# Shaping a minibinder against a Collimonas transposase

The target is a putative transposase of the IS4/5 family (DUF4096) from Collimonas, or possibly one domain of it.

Target sequence: MLIYGEKLADDHWKKIDFILSRPKSAHHFRKDNRLFIEAVLWIVLNHESWRNLPPRFGKWPAHYLRLLDWHQRKIWHALAHSQIEDRELQFLLDKIVLFCERFDQNRQ

Starting minibinder: MSREEIIDILEDIAELIIDIYENYNFFDFDDEFEREAPPGFRGSRPPGRVLRRLLRIILRIANALWQ

The two are predicted to dock like this:
Amino acid sequence: MLIYGEKLADDHWKKIDFILSRPKSAHHFRKDNRLFIEAVLWIVLNHESWRNLPPRFGKWPAHYLRLLDWHQRKIWHALAHSQIEDRELQFLLDKIVLFCERFDQNRQ
Amino acid sequence: MSREEIIDILEDIAELIIDIYENYNFFDFDDEFEREAPPGFRGSRPPGRVLRRLLRIILRIANALWQ
Repeated sequence: MLIYGEKLADDHWKKIDFILSRPKSAHHFRKDNRLFIEAVLWIVLNHESWRNLPPRFGKWPAHYLRLLDWHQRKIWHALAHSQIEDRELQFLLDKIVLFCERFDQNRQ
Repeated sequence: MSREEIIDILEDIAELIIDIYENYNFFDFDDEFEREAPPGFRGSRPPGRVLRRLLRIILRIANALWQ
């Protein structure tokens, strides 16, 4: 069952892109951030295995590694706490933040 | 070997690690059974921690190449 399978809304992307364009972010070295965020949302919201990522998103291991990188750099946390005045976008970012907590298990 | 070729290899290795890491029964078994498991069973090292550390190493190398 597919819950989320479409593109990130243009206005949602523009808000994310504005926040990501601020100085001191290493993520701006990569040019496909929109496709990446769409791939992450597809996995997180549809509760799918990464192996099932549709081919239009490209190679899934690259997206998984970037998801982990953004988690370690707290980029998702920064996005989710950037005072976004869009309830739908806030929900999407909160879901990503919650999903990434799985990477922090056994951090002791 | 080019940077792109090295990154491709790293992604292939990550794919194998992630496939193992996403073995739901094993990771859920470690987390839940470490809380409830017999003492001898709790002595085994959970693969989730090891696999995450390996992915972090791969990511460090890939990030250095993406500079």

All structures and all changes in binding described here are computed predictions, and none has been confirmed by measurement.

## Binder helices 1 and 4

The first step makes two swaps in the binder, p.Glu22Asp and p.Ile58Met. Glu22, in helix 1, grazes the target's Trp50 and Tyr64, while Ile58, in helix 4, rests against its Leu65. Does the pair leave binding intact?

No, it is predicted to impair binding severely, so the starting design remains the current lead. The variant finds no reliable placement on the target. Aspartate shortens one side chain and methionine unbranches the other, and this step cannot separate their effects.

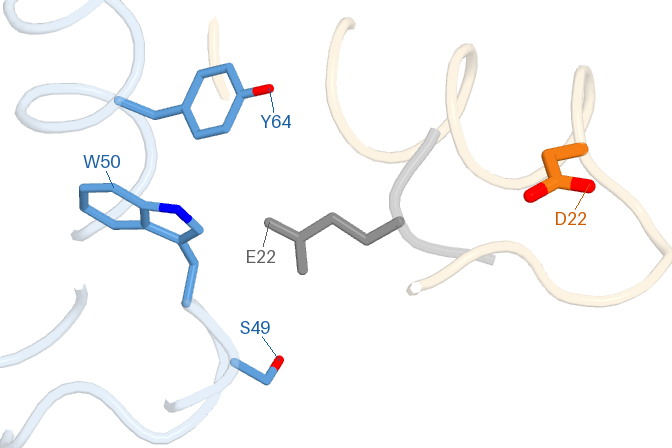
The p.Glu22Asp variant is laid onto the earlier pose near target Ser49, Trp50 and Tyr64, with the old side chain gray, the new one orange and target residues blue. Here and below, any dashes link polar atoms that lie close in one sampled model; the text counts only contacts that most of the models share.

Binder Asp19, in helix 1, forms a salt bridge with target Arg51. Is the p.Asp19Pro variant worse at binding than the current lead?

No, it is computed to be equivalent, and it is not kept. Proline leans on target Trp60, and binder Glu22 settles against target Tyr64. These contacts may offset the loss of the Arg51 bridge and of polar links to target Lys59 and Gln72.

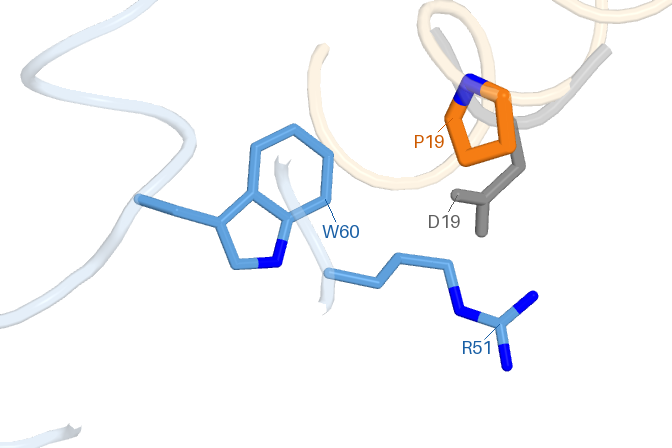
The p.Asp19Pro swap is shown with target Arg51 and Trp60.

In helix 4, binder Leu55 lightly brushes the target's Tyr64, Leu65 and Leu68. Does p.Leu55Tyr compromise binding?

Yes, predicted binding is badly compromised, and leucine stays. The model cannot dock this variant convincingly. Light contact need not mean spare room, and a rigid aromatic ring is probably too bulky here.

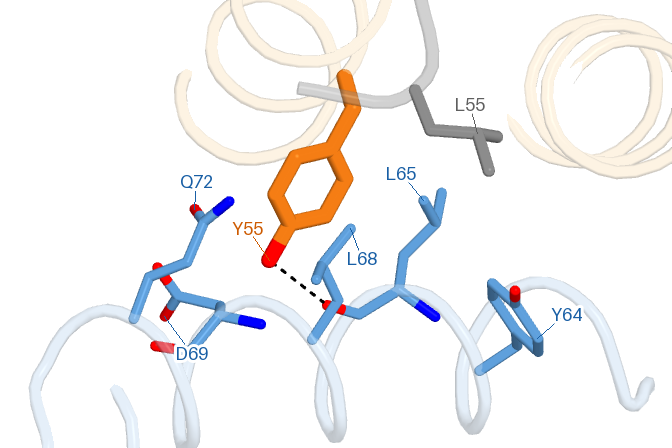
The p.Leu55Tyr swap is shown with target Tyr64, Leu65, Leu68, Asp69 and Gln72.

## Around the target's Phe103 and Leu68

Next come p.Tyr21His in helix 1 and p.Arg52Pro in helix 4. Binder Tyr21 skims target Tyr64, Arg102 and Phe103, while binder Arg52 lies against Phe103 and hydrogen-bonds to the backbone of target Gln105. Assuming this variant were built, would it beat the current lead?

Probably not; they are predicted to be even, and neither swap is kept. Pro52 meets target Asn106, His21 just reaches it, and binder Arg49 picks up target Gln108. This edge of the site seems able to trade one set of contacts for another.

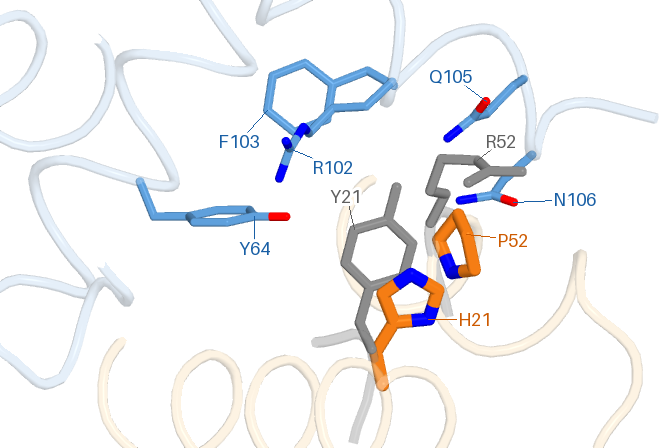
The p.Arg52Pro and p.Tyr21His swaps are shown with target Tyr64, Arg102, Phe103, Gln105 and Asn106.

Now p.Arg52Leu and p.Leu55Glu replace the arginine beside target Phe103 and Gln105 and the leucine near target Tyr64, Leu65 and Leu68. Do they improve or worsen binding?

Neither; the prediction looks neutral, and the current lead stands. Leu52 only grazes Phe103, while Glu55 hydrogen-bonds to Tyr64 and lies along Leu68. The binder shifts, losing Arg56's hold on target Gln72 but gaining hydrogen bonds to target Ser49 and Arg73. A flexible glutamate with a polar partner may fit where tyrosine does not.

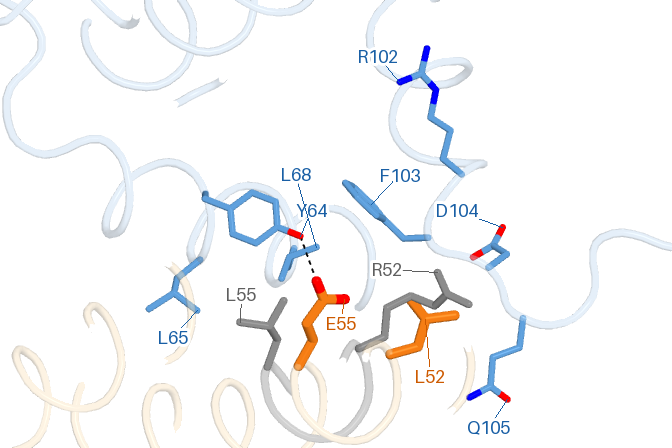
The p.Arg52Leu and p.Leu55Glu swaps are shown with target Tyr64, Leu65, Leu68 and Arg102 through Gln105.

## The target's Trp60 and Leu65 surfaces

Binder Glu15, in helix 1, lies over target Trp60 and Pro61. Binder Leu59, in helix 4, sits against target Leu65, Leu68 and Asp69. Would p.Glu15Arg with p.Leu59Val be a gain or a loss for binding?

Neither one, by prediction, so both are set aside. Each new residue keeps its predecessor's partners. The tolerated charge reversal suggests that position 15 makes contact through the carbon stem of its side chain, and valine apparently still covers the target's leucines.

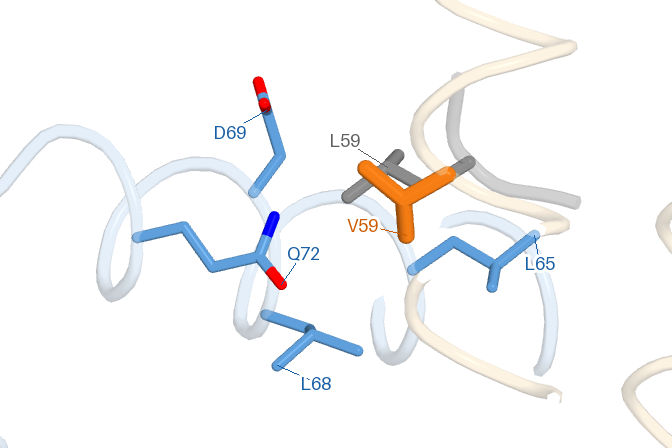
The p.Leu59Val swap is shown with target Leu65, Leu68, Asp69 and Gln72.

The swap p.Glu15Trp replaces the same binder glutamate over target Trp60 and Pro61. Does it leave binding intact?

No, modelled binding drops sharply, and the swap is discarded. No trustworthy pose emerges. Glutamate and arginine can bend away toward solvent, whereas a broad indole ring probably crowds this surface.

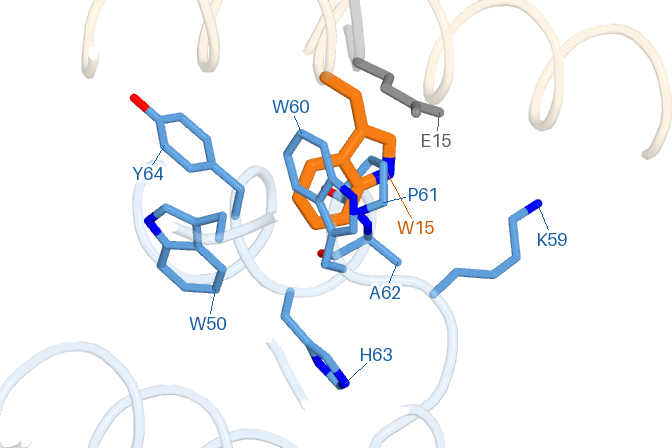
The p.Glu15Trp variant is laid onto the earlier pose beside target Trp50 and Lys59 through Tyr64.

Binder Ile58 rests against target Leu65. Is the p.Ile58Leu variant worse at binding than the current lead?

Yes, it is predicted to be far worse, so isoleucine stays. The complex has no dependable arrangement. These side chains are isomers, which points to shape: isoleucine's branch next to the backbone may matter for meeting Leu65 or for the binder's own packing. Methionine, in the first step, also lacks that branch.

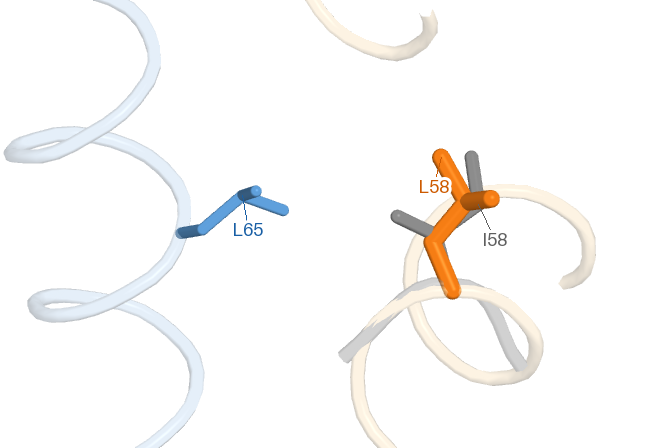
The p.Ile58Leu swap is shown with target Leu65.

In helix 1, binder Ile18 nestles against target Trp60 and Tyr64. Does p.Ile18Leu compromise binding?

Yes, the computed loss is large, and the current lead is unchanged. The model cannot settle on a binding position. Moving the branch outward by one carbon plausibly spoils a close fit against the aromatic rings.

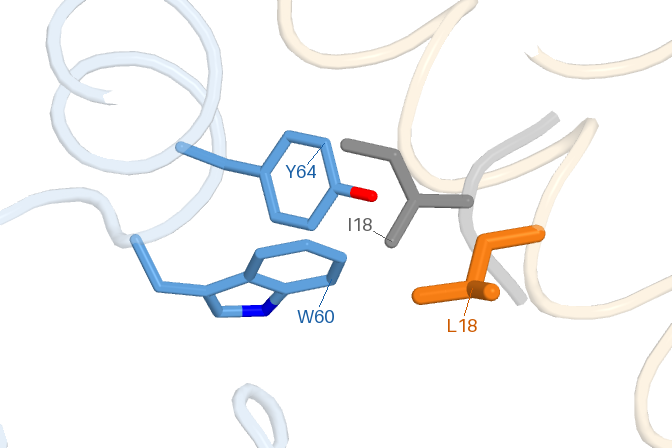
The p.Ile18Leu variant is laid onto the earlier pose beside target Trp60 and Tyr64.

Binder Leu59 touches target Leu65, Leu68 and Asp69. Assuming the p.Leu59Phe variant were built, would it beat the current lead?

Probably not; it is expected to fall far short, and it is dropped. Its placement on the target is uncertain. Since the variant with valine holds up, the likely trouble is the width and stiffness of the phenyl ring.

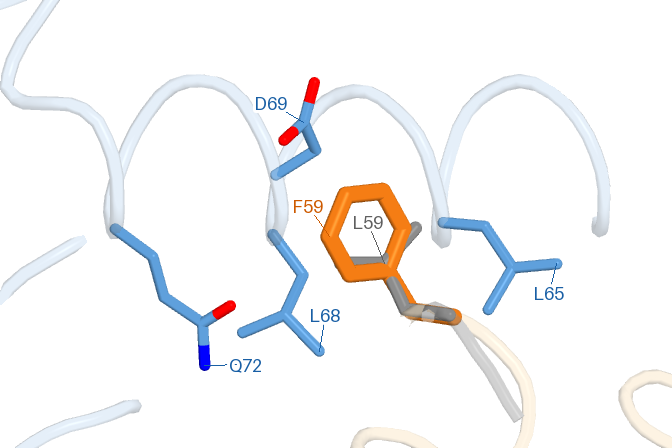
The p.Leu59Phe swap is shown with target Leu65, Leu68, Asp69 and Gln72.

The swap p.Leu55Ile revisits the binder leucine that brushes target Tyr64, Leu65 and Leu68. Does it improve or worsen binding?

It improves predicted binding, and the variant becomes the current lead. Isoleucine touches the same residues just as lightly, so the visible changes lie nearby. Binder Glu22 gains contact with target Tyr64, binder Arg56 moves from target Gln72 toward Leu68, and binder Arg52 eases off target Phe103. The new branching may seat the helices better, though the contacts give no clear explanation.

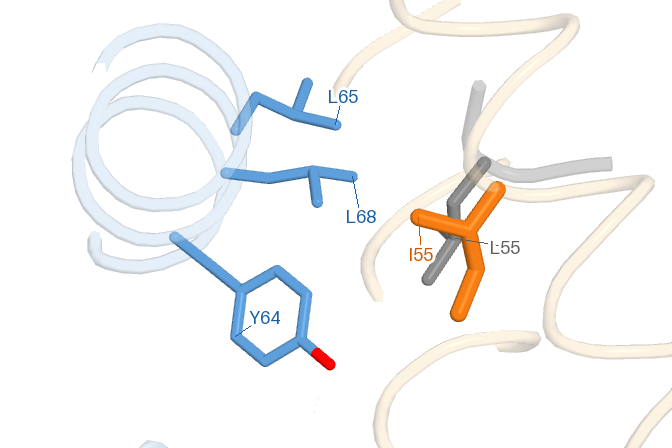
The p.Leu55Ile swap is shown with target Tyr64, Leu65 and Leu68.

Binder Asp19 still pairs with target Arg51. Would p.Asp19Ile be a gain or a loss for binding?

Neither one in the prediction, so aspartate stays. Isoleucine turns to target Trp60, and binder Ile58 loses contact with target Leu65. As with proline, a nonpolar contact seems able to stand in for the salt bridge.

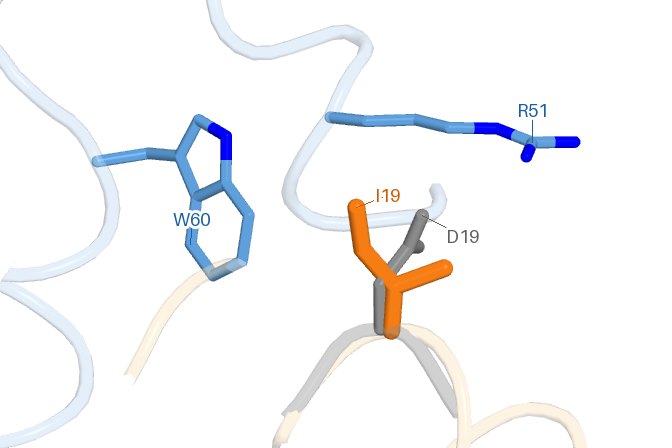
The p.Asp19Ile swap is shown with target Arg51 and Trp60.

This step combines p.Glu15Ala with p.Ala62His. Binder Glu15 covers target Trp60 and Pro61, while binder Ala62, in helix 4, has no lasting target contact. Does the pair leave binding intact?

Yes, and it is predicted to improve it, so both swaps join the current lead. Ala15 keeps Trp60 and Pro61, and His62 reaches target Leu65. The pose shifts, bringing binder Tyr21 and Arg52 against target Phe103, while binder Arg56 and Trp66 leave target Leu68 and Arg30, respectively. Alanine may allow a closer approach and histidine may add useful packing, but neither can be credited alone.

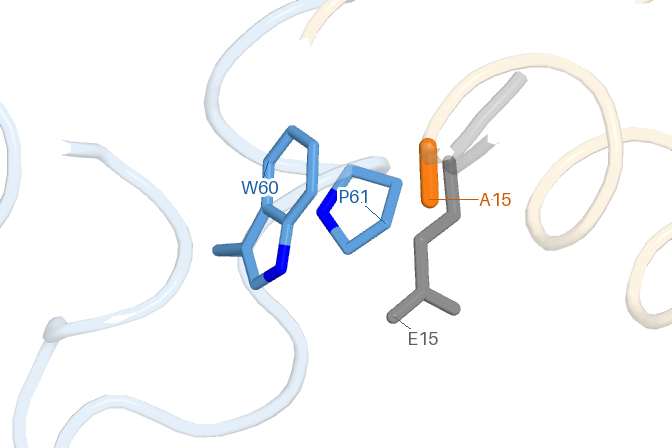
The p.Glu15Ala swap is shown with target Trp60 and Pro61.

## Outer positions and the helix 4 face

Binder Trp66, at the end of helix 4, now has no steady partner on the target. Is the p.Trp66Leu variant worse at binding than the current lead?

No, it is computed to be better, and it takes over as the current lead. Leucine makes no steady contact either. Elsewhere, binder Arg49 gains target Gln108, and binder Asp19 lies less snugly against target Arg51. The contacts do not explain the gain, which may arise within the binder's own helix.

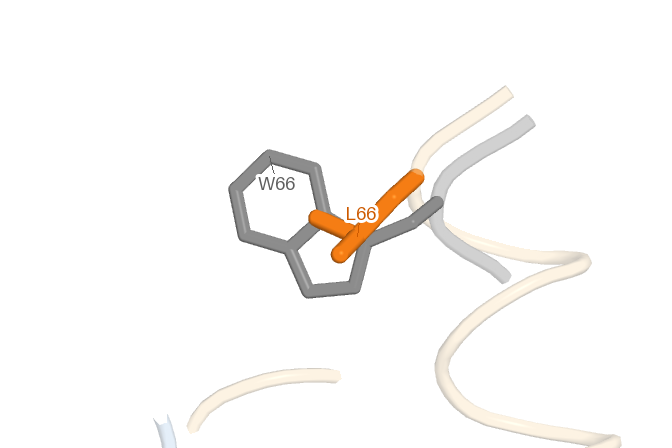
The p.Trp66Leu swap is shown, with no target residue close enough to draw.

Binder Asp28 sits in a loop, with no regular target contact. Does p.Asp28Leu compromise binding?

No, predicted binding is intact, though the swap is not adopted. Leucine also stays clear of the target, and binder Arg49 lets go of target Gln108. This position is probably too remote for a hydrophobic side chain to help.

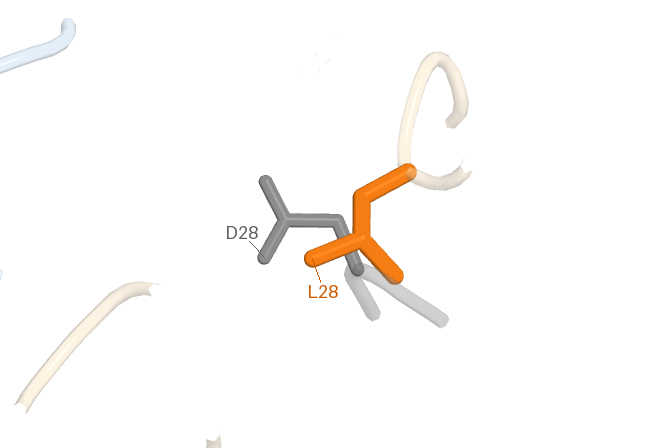
The p.Asp28Leu swap is shown with the old binder laid onto the new pose and no target residue near enough to draw.

Binder Leu59 still sits against target Leu65, Leu68 and Asp69. Assuming the p.Leu59Met variant were built, would it beat the current lead?

Probably not; the model puts them level, and leucine stays. Methionine keeps those partners and extends to target Gln72, which also gains a hydrogen bond from binder Arg56. Meanwhile, binder Tyr21 and Arg52 leave target Phe103, and binder Arg49 leaves Gln108. A flexible chain apparently fits where phenylalanine does not, with gains and losses perhaps cancelling.

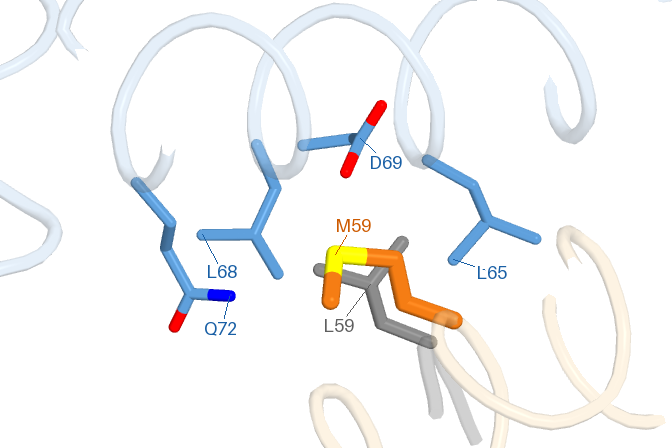
The p.Leu59Met swap is shown with target Leu65, Leu68, Asp69 and Gln72.

Binder Glu34, in helix 2, makes no sustained target contact. Does p.Glu34Lys improve or worsen binding?

Neither; it looks neutral in the prediction and is not kept. Lysine finds no partner either, so the charge here probably matters little to the target.

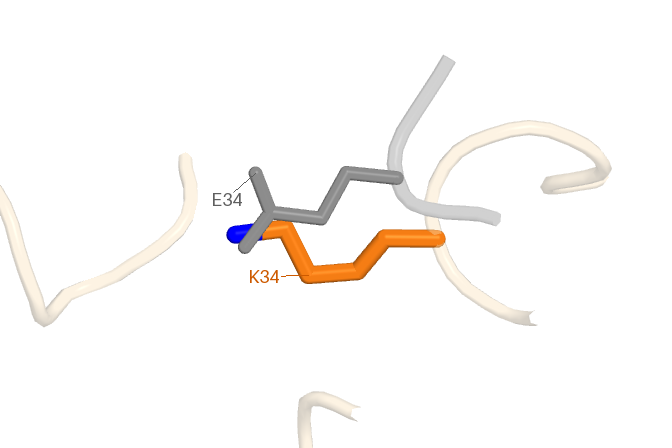
The p.Glu34Lys swap is shown with the old binder laid onto the new pose and no target residue near enough to draw.

## What this target asks of a binder

The best design carries p.Glu15Ala, p.Leu55Ile, p.Ala62His and p.Trp66Leu. It is predicted to bind far better than the starting design, with a confidently modelled interface.

Final sequence: MSREEIIDILEDIAALIIDIYENYNFFDFDDEFEREAPPGFRGSRPPGRVLRRLIRIILRIHNALLQ

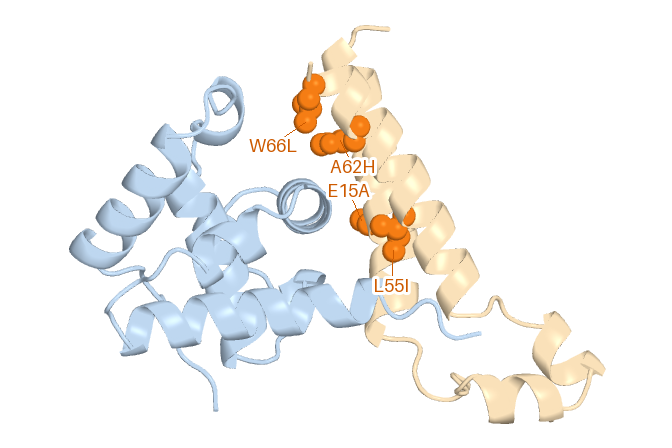
The final complex is shown with the target pale blue, the binder pale orange and the side chains that differ from the start as orange spheres.

The predictions favor closely fitted aliphatic side chains at the center of helices 1 and 4. Binder Ile18 meets target Trp60 and Tyr64, Ile58 meets Leu65, and Ile55 now touches Phe103; isoleucine beats leucine at each position. Position 59 takes leucine, methionine or valine against the target's leucines. Binder Ala15 over target Trp60 and Pro61 is favored together with His62 beside Leu65, and so is leucine at binder position 66, outside the contact surface.

Around that center, binder Asp8 and Glu11 pair with target Lys59, Asp19 with Arg51, Glu22 with Arg102 and Tyr64, and Asn63 with Asp69. Binder Tyr21, Arg52 and Arg56 gather around target Phe103. Positions 19, 21 and 52 appear forgiving, and the swaps at remote positions 28 and 34 make little difference.

The predictions argue most strongly against large aromatic rings at binder positions 15, 55 and 59, and against treating leucine as interchangeable with isoleucine at 18 and 58.